# Replacements in a minibinder against a bacterial peptidase A2 domain-containing protein

Target sequence: MRFPYREFSRGQFAPIVNLEVWGGGRWIEVEAYIDSGATYSIFHADTAGILGIAYANGKKIMIRVGDGNLISVYLNKLPVKFAEHRFNAAVGFSKDLGVGFNLLGRVDFFDRFRICFNDKEKFLETTYL

Starting binder sequence: GEILEVKLPDGSTVKVKIKNPVAPGQQVFVPLEDGSILQLVKNKDDPDLWTVGYIENFDDFDSEKDFEAQTVRPVDDDGDNVIEV

Modelled complex:
Amino acid sequence: MRFPYREFSRGQFAPIVNLEVWGGGRWIEVEAYIDSGATYSIFHADTAGILGIAYANGKKIMIRVGDGNLISVYLNKLPVKFAEHRFNAAVGFSKDLGVGFNLLGRVDFFDRFRICFNDKEKFLETTYL
Amino acid sequence: GEILEVKLPDGSTVKVKIKNPVAPGQQVFVPLEDGSILQLVKNKDDPDLWTVGYIENFDDFDSEKDFEAQTVRPVDDDGDNVIEV
């Protein structure tokens, strides 16, 4: 499937794409940055609020971020729709995520899809493996 | 925490202990060993009533179906074989 990058400021594009998460009896659209440098997907705690998820009942882990600090992340397993596929994916929630977007990481996403980035034409392309 | 007794589609039963507070109308996802998920939703109007959905671990890109659900109330059980969340 092909996803256009998002223009987040004039002339600046990033691989931020939409997926759906099952929340409160409906599929809810969420945006996330496709991040091959992240082991786990990490969403903001505010996103859990939108999804109606009591996320602190997930498994608490500590993740080291790019500045060397540790943040608390609560791993949850969620039904998602991504790239025309529905599956159950590990998603962490954190109030301490220091970037302005949610992250899609390697576990349950990069291990299910070949993801090809085309920065020249500003799109990414997924192939289910 | 509250303990929920849930019947799985294969006829077996699991017990789930909810360790952290869940507000009315919120949900918790409980992963099972086979990769399936239990969706636990606390009723908005009855704090002792839960809806439990069973979500299979398979790829289905055309699924717009609601997940099958059962309603349960907490049990008073301090036995073994409890999944904690």

The site comprised target strand residues W22, W27, K77–P79 and H85–N88, loop residues G23, G24, G52–A54 and E84, and helical residues A56, N57 and R112. All structures and changes in binding were computed, not measured. Each round made replacements in the best binder so far, termed the parent sequence, and was compared with it.

## Round 1: I55D+D60W+D66L

I55D+D60W+D66L was predicted to destabilize the complex. Binder strand position 55 lost its packing against target P79, a poor partner for a carboxylate. In the following loop, W60 reached target W22 and P79 but lost the backbone hydrogen bond to target R86. Position 66 made no lasting contact.

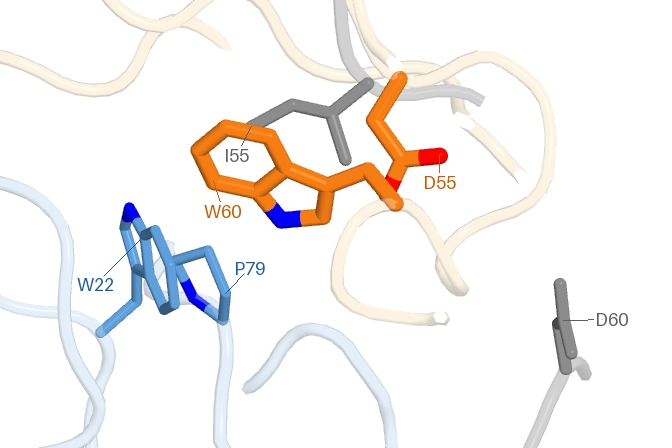
D60W and I55D near target W22 and P79, with the old binder overlaid on the new pose (old side chains gray, new orange, target blue). Only one of the repeated predictions is pictured each time, with dashes for its possible hydrogen bonds; some don't hold up in repeat predictions, and the text doesn't count them.

## Round 2: Q39F+D59E+F61Y

With Q39F+D59E+F61Y, the modelled interface deteriorated. In the parent, binder loop residue D59 hydrogen-bonded to target Y128, while Q39 and F61 grazed target W22 and R86, respectively. The variant could not be placed reliably, leaving the cause unclear.

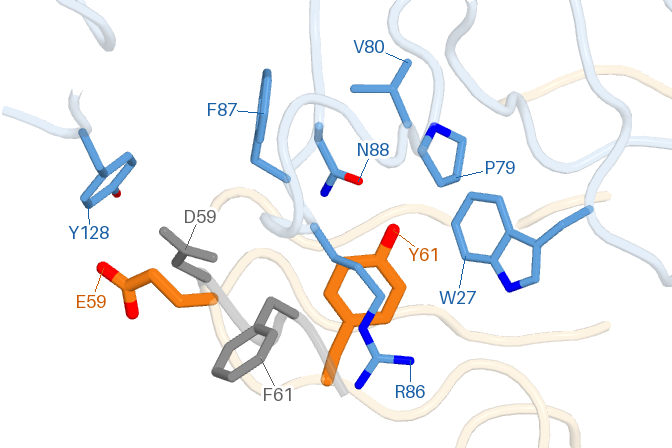
D59E and F61Y with target W27, P79, R86 and Y128.

## Round 3: Q26N+D59L

Q26N+D59L was predicted to destabilize the complex. Shortening binder strand residue 26 shifted its packing from target A54 to G52. L59 lay against target R86, but its nonpolar side chain could not keep the hydrogen bond to target Y128.

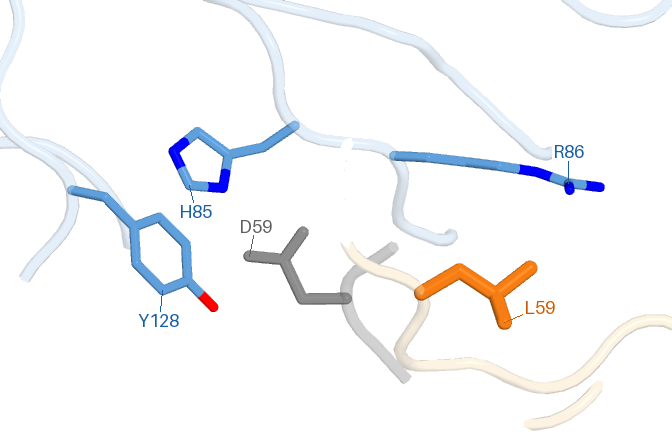
D59L with target H85, R86 and Y128.

## Round 4: F29T

F29T left predicted stability essentially unchanged. Binder strand residue F29 had covered target W22, I53, L78 and P79. Threonine kept only the L78 contact but hydrogen-bonded to the target K77 backbone, perhaps compensating for the lost hydrophobic packing.

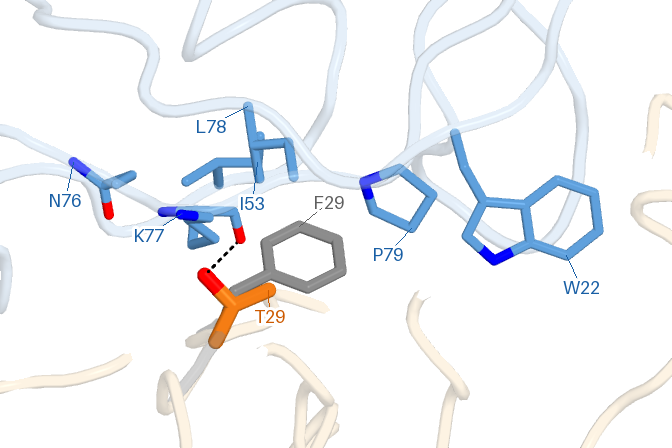
F29T with target W22, I53 and K77–P79.

## Round 5: V22L+E64D

The modelled interface deteriorated with V22L+E64D. Both valine and leucine at binder loop position 22 rested on target A54, and neither acid at 64 engaged the target consistently. These contacts did not explain the decline.

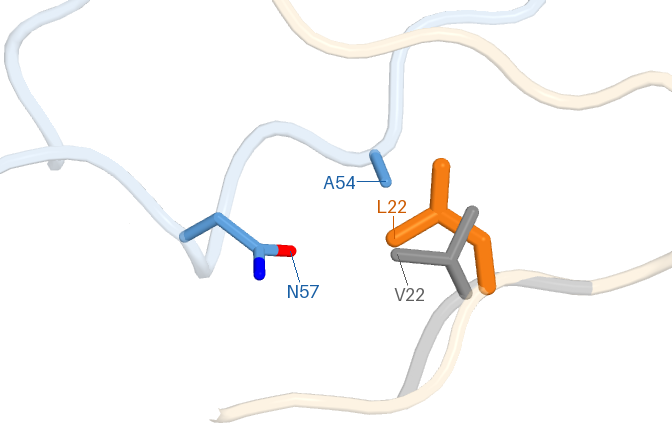
V22L with target A54 and N57.

## Round 6: F29E+D60E

F29E+D60E was predicted to destabilize the complex severely, and no dependable pose emerged. Placing a charge against the hydrophobic target patch covered by binder F29 was a plausible cause. However, position 60, previously backbone-bonded to target R86, also changed.

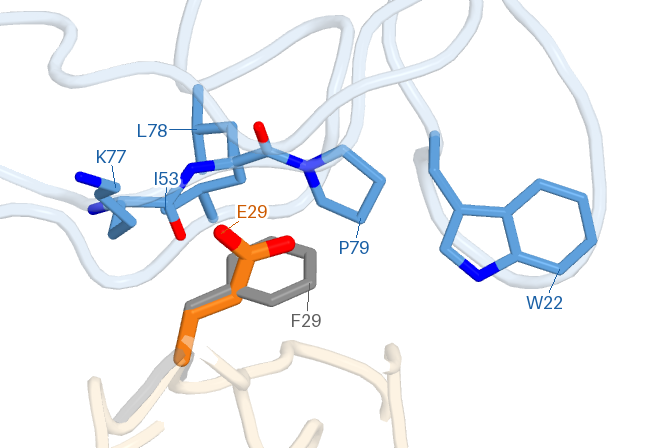
F29E overlaid on the earlier pose, with target W22, I53 and K77–P79.

## Round 7: D59N+F61M

The modelled interface held roughly level with D59N+F61M. Binder N59 preserved hydrogen bonding to target Y128 and added a backbone bond to target H85. The flexible M61 spread across target K81 and E84–R86, without net benefit. The parent sequence was retained.

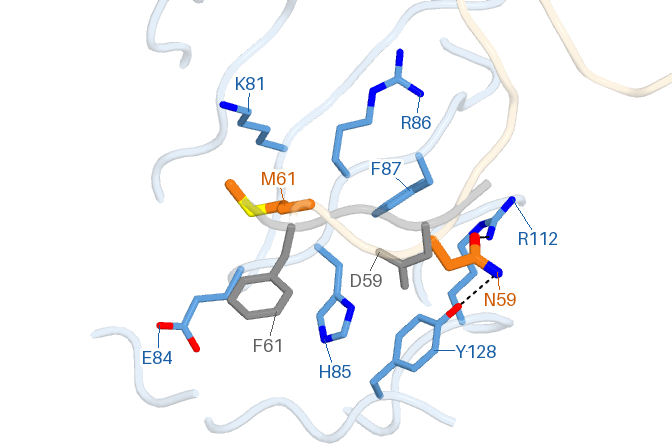
D59N and F61M with target K81, E84–F87 and Y128.

## Round 8: S63P

S63P was predicted to stabilize the complex and was carried forward. Serine in this binder loop had only brushed target W27, whereas proline packed against target W22 and W27. Binder E64 also reached target W22. Proline's ring suits aromatic faces, and its rigidity may have ordered the loop.

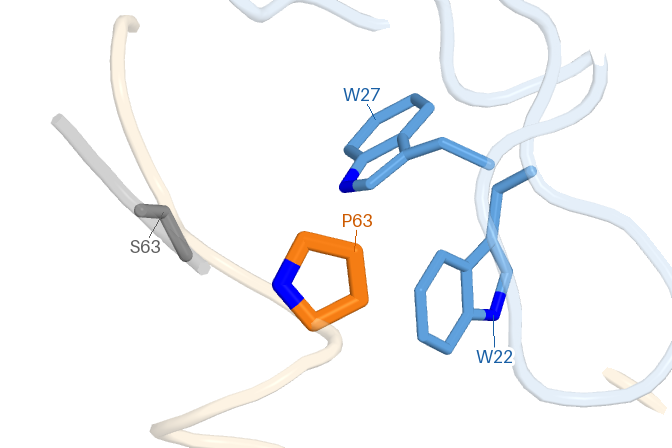
S63P with target W22 and W27, the old binder overlaid on the new pose.

## Round 9: Q39R+E64D

Under Q39R+E64D, the modelled interface deteriorated. Binder strand position 39 remained peripheral to target W22, G24 and G25, and position 64 still touched target W22. Elsewhere, binder F61 gained packing, while I55 left target P79 and D60 lost a backbone bond to target R86. The cause remained uncertain.

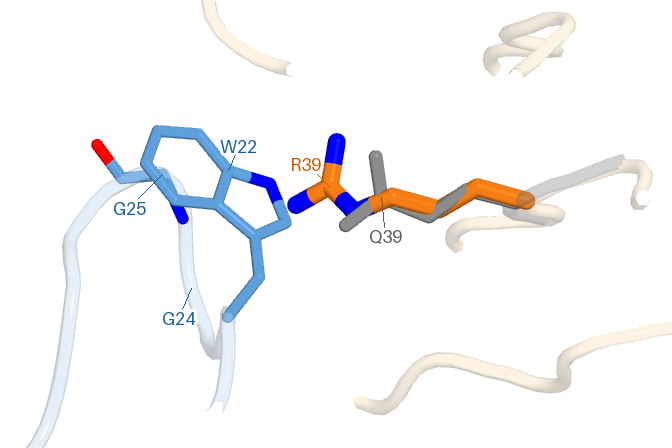
Q39R with target W22, G24 and G25.

## Round 10: I37L+F58D

I37L+F58D improved the modelled interface and gave a new parent sequence. Leucine at binder strand position 37 kept the packing against target K77, L78 and N88 and added P79. Loop residue D58 only skimmed target R86, where phenylalanine had made no stable contact.

Binder residues 55–57 gained hydrogen bonds to target R86 and N88, although D59 lost its links to target R112 and Y128. Closer pairing along the target strand may have produced the gain, but neither replacement was tested alone.

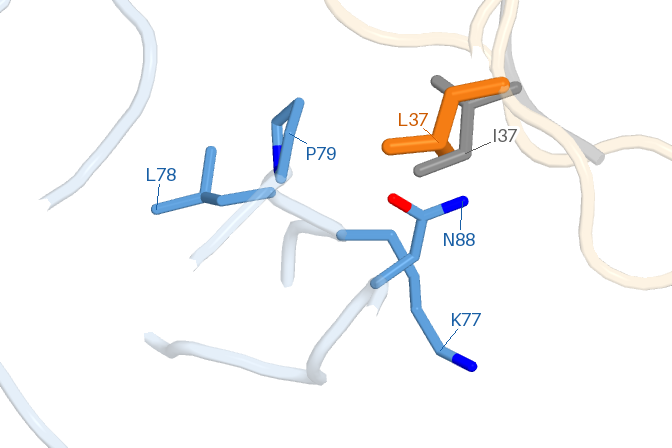
I37L with target K77–P79 and N88.

## Round 11: S36A+P63Y

S36A+P63Y was predicted to destabilize the complex. Binder strand position 36 stayed marginal to target N88. Y63 still met both target tryptophans, exchanging target R86 for P79. Hydrogen bonds from binder Q39, I55 and E56 disappeared, possibly because the bulkier tyrosine displaced the loop.

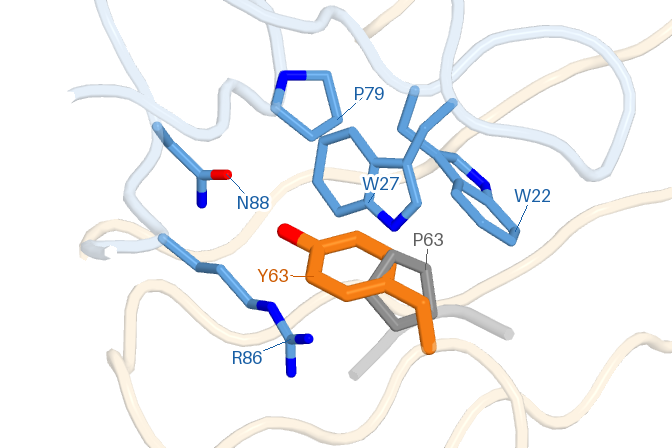
P63Y with target W22, W27, P79, R86 and N88.

## Round 12: Q27S+N57D

Q27S+N57D was predicted to stabilize the complex, and both replacements were kept. Binder strand residue S27 retained backbone pairing with target G52 and A54. It gave up glutamine's packing and hydrogen-bonded to the backbone of target G23 instead of L51.

Binder loop residue D57 preserved its contacts with target N88 and added a salt bridge to target R112, while binder Q39 gained a bond to the target G24 backbone. Both the smaller side chain and the complementary charge could have helped.

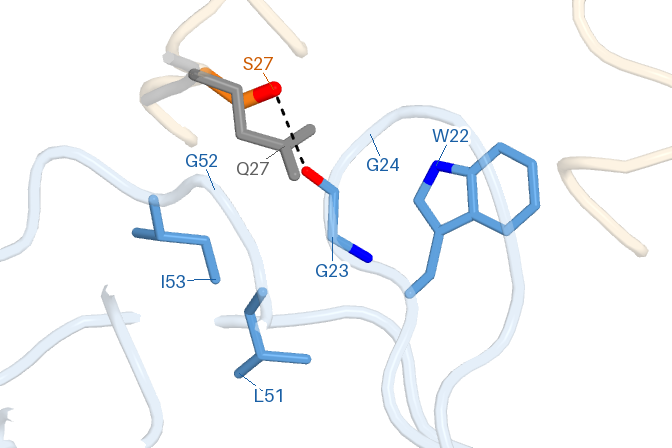
Q27S with target W22–G24 and L51–I53.

## Round 13: V22S+F29D+Q39T

The modelled interface deteriorated sharply with V22S+F29D+Q39T. Binder S22 lost target A54, and the shorter T39 lost the hydrogen bonds to target W22 and G24. D29 left target W22, L78 and P79 and took over the backbone pairing with target G52 and A54, suggesting that the binder strand had slipped.

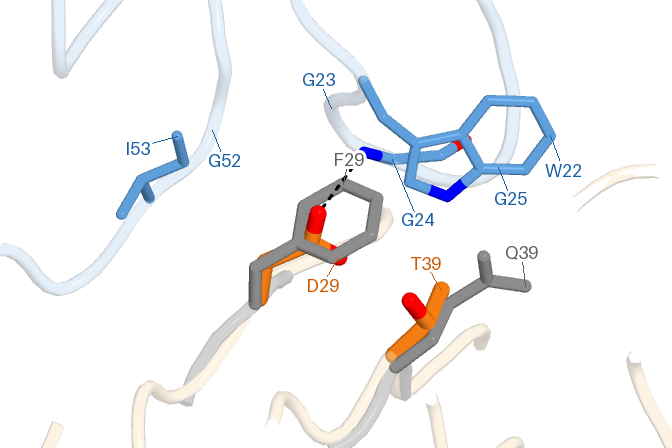
F29D and Q39T with target W22–G25, G52 and I53, the old binder overlaid on the new pose.

## Round 14: Q39F

Q39F alone was predicted to destabilize the complex. Phenylalanine packed against target W22, G24 and G25 but could not replace glutamine's hydrogen bonds to W22 and the G24 backbone. Binder S27 and F29 also lost target G23. This turn appeared to suit a neutral amide better than an aromatic ring.

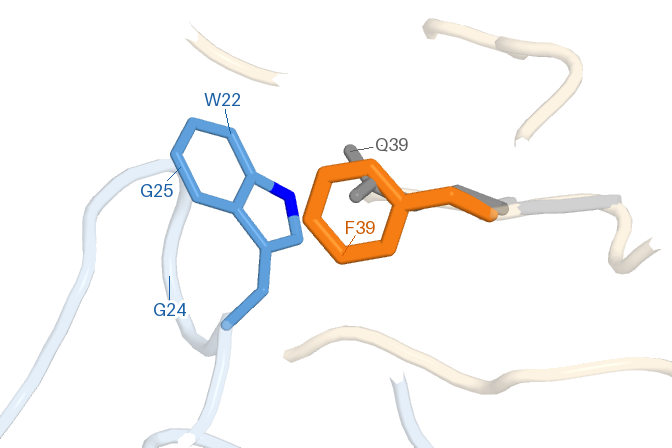
Q39F with target W22, G24 and G25.

## Round 15: N20P+P63S

N20P+P63S caused a large deterioration of the modelled interface. Binder loop residue P20 kept the backbone bond to target N57, and S63 still touched target W22 and W27, yet binder contacts with target G23 and the G24 backbone were lost. Removing P63 probably contributed, given round 8, though N20P may have too.

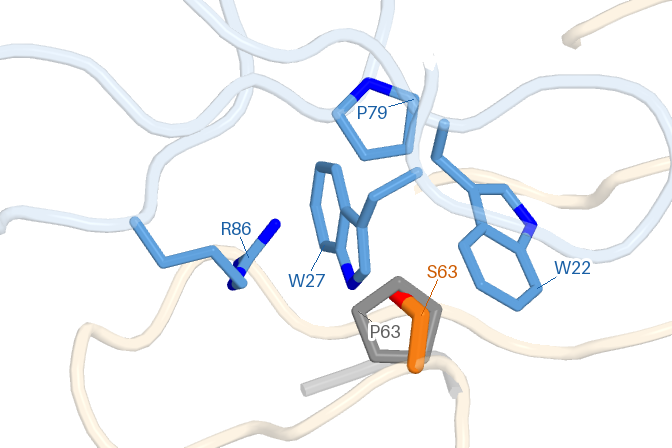
P63S with target W22, W27, P79 and R86.

## Round 16: E56P

Predicted stability barely moved with E56P, which was not adopted. Binder loop position 56 bonded to target R86 through its backbone with either residue, so the glutamate side chain appeared dispensable.

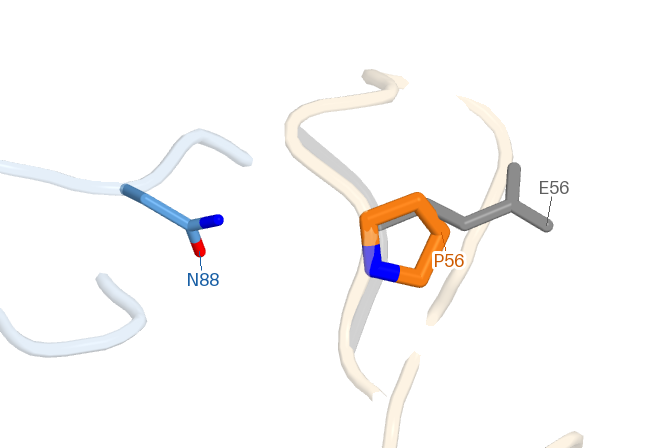
E56P with target N88.

## Round 17: L37M+D57P+F61L

L37M+D57P+F61L was predicted to destabilize the complex. Binder M37 matched leucine's contacts, and L61 exchanged a backbone bond to target R86 for packing against target R86 and F87. P57 lost the hydrogen bond to target N88 and the salt bridge to target R112, a likely cost of removing the carboxylate.

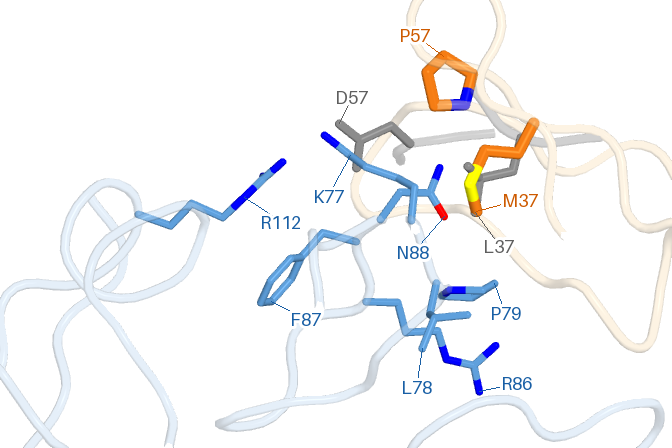
L37M and D57P with target K77–P79, R86–N88 and R112.

## Round 18: K19R+V30A+E56P

With K19R+V30A+E56P, the modelled interface improved, and all were retained. Binder loop residue R19 newly grazed target N57, strand position 30 made no lasting contact, and P56 lost its bond to target R86, only brushing target N88. Binder D59 gained a backbone bond to target R86, and the D62 salt bridge moved from target K81 to R86. Since E56P alone was neutral, K19R or V30A was presumably needed, perhaps acting indirectly.

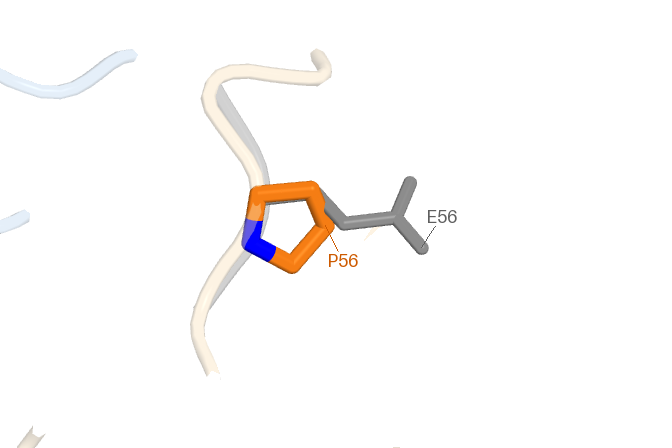
E56P, with no target residue close enough to be drawn.

## Final design

The best design carried K19R+Q27S+V30A+I37L+E56P+N57D+F58D+S63P. It was predicted to form a far more stable complex than the starting binder, with a confidently modelled interface.

Final binder sequence: GEILEVKLPDGSTVKVKIRNPVAPGQSVFAPLEDGSLLQLVKNKDDPDLWTVGYIPDDDDFDPEKDFEAQTVRPVDDDGDNVIEV

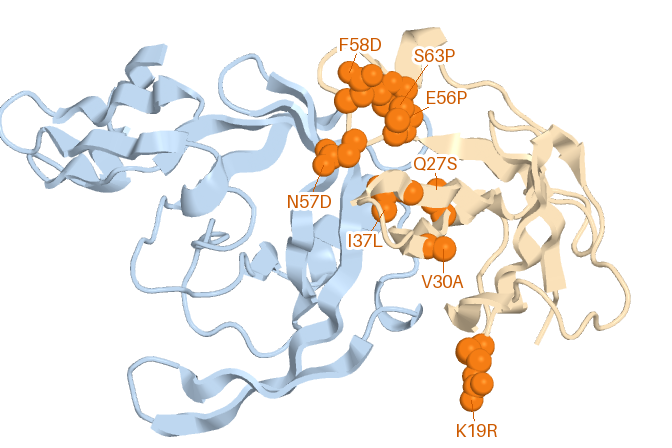
The whole final complex, with the target pale blue, the binder pale orange and side chains differing from the start as orange spheres.

## What the predictions favor

The predictions favored hydrophobic binder residues F29, L37 and I55 over the target patch around L78 and P79, although threonine was tolerated at 29. Proline at binder position 63, against target W22 and W27, was the only replacement predicted to help on its own.

Around this patch, polar contacts were favored. A small binder residue at 27 bonded to target G23 while pairing with target G52 and A54, and glutamine at 39 bonded to target W22 and G24. Binder aspartates at 57 and 62 faced target R112 and R86, and the backbone of binder residues 55, 59 and 61 bonded along the target R86–N88 strand.

The models argued against phenylalanine at binder position 39. Acids at 29 or 55, and removal of P63 or D57, also appeared best avoided, though these were tested only alongside other replacements.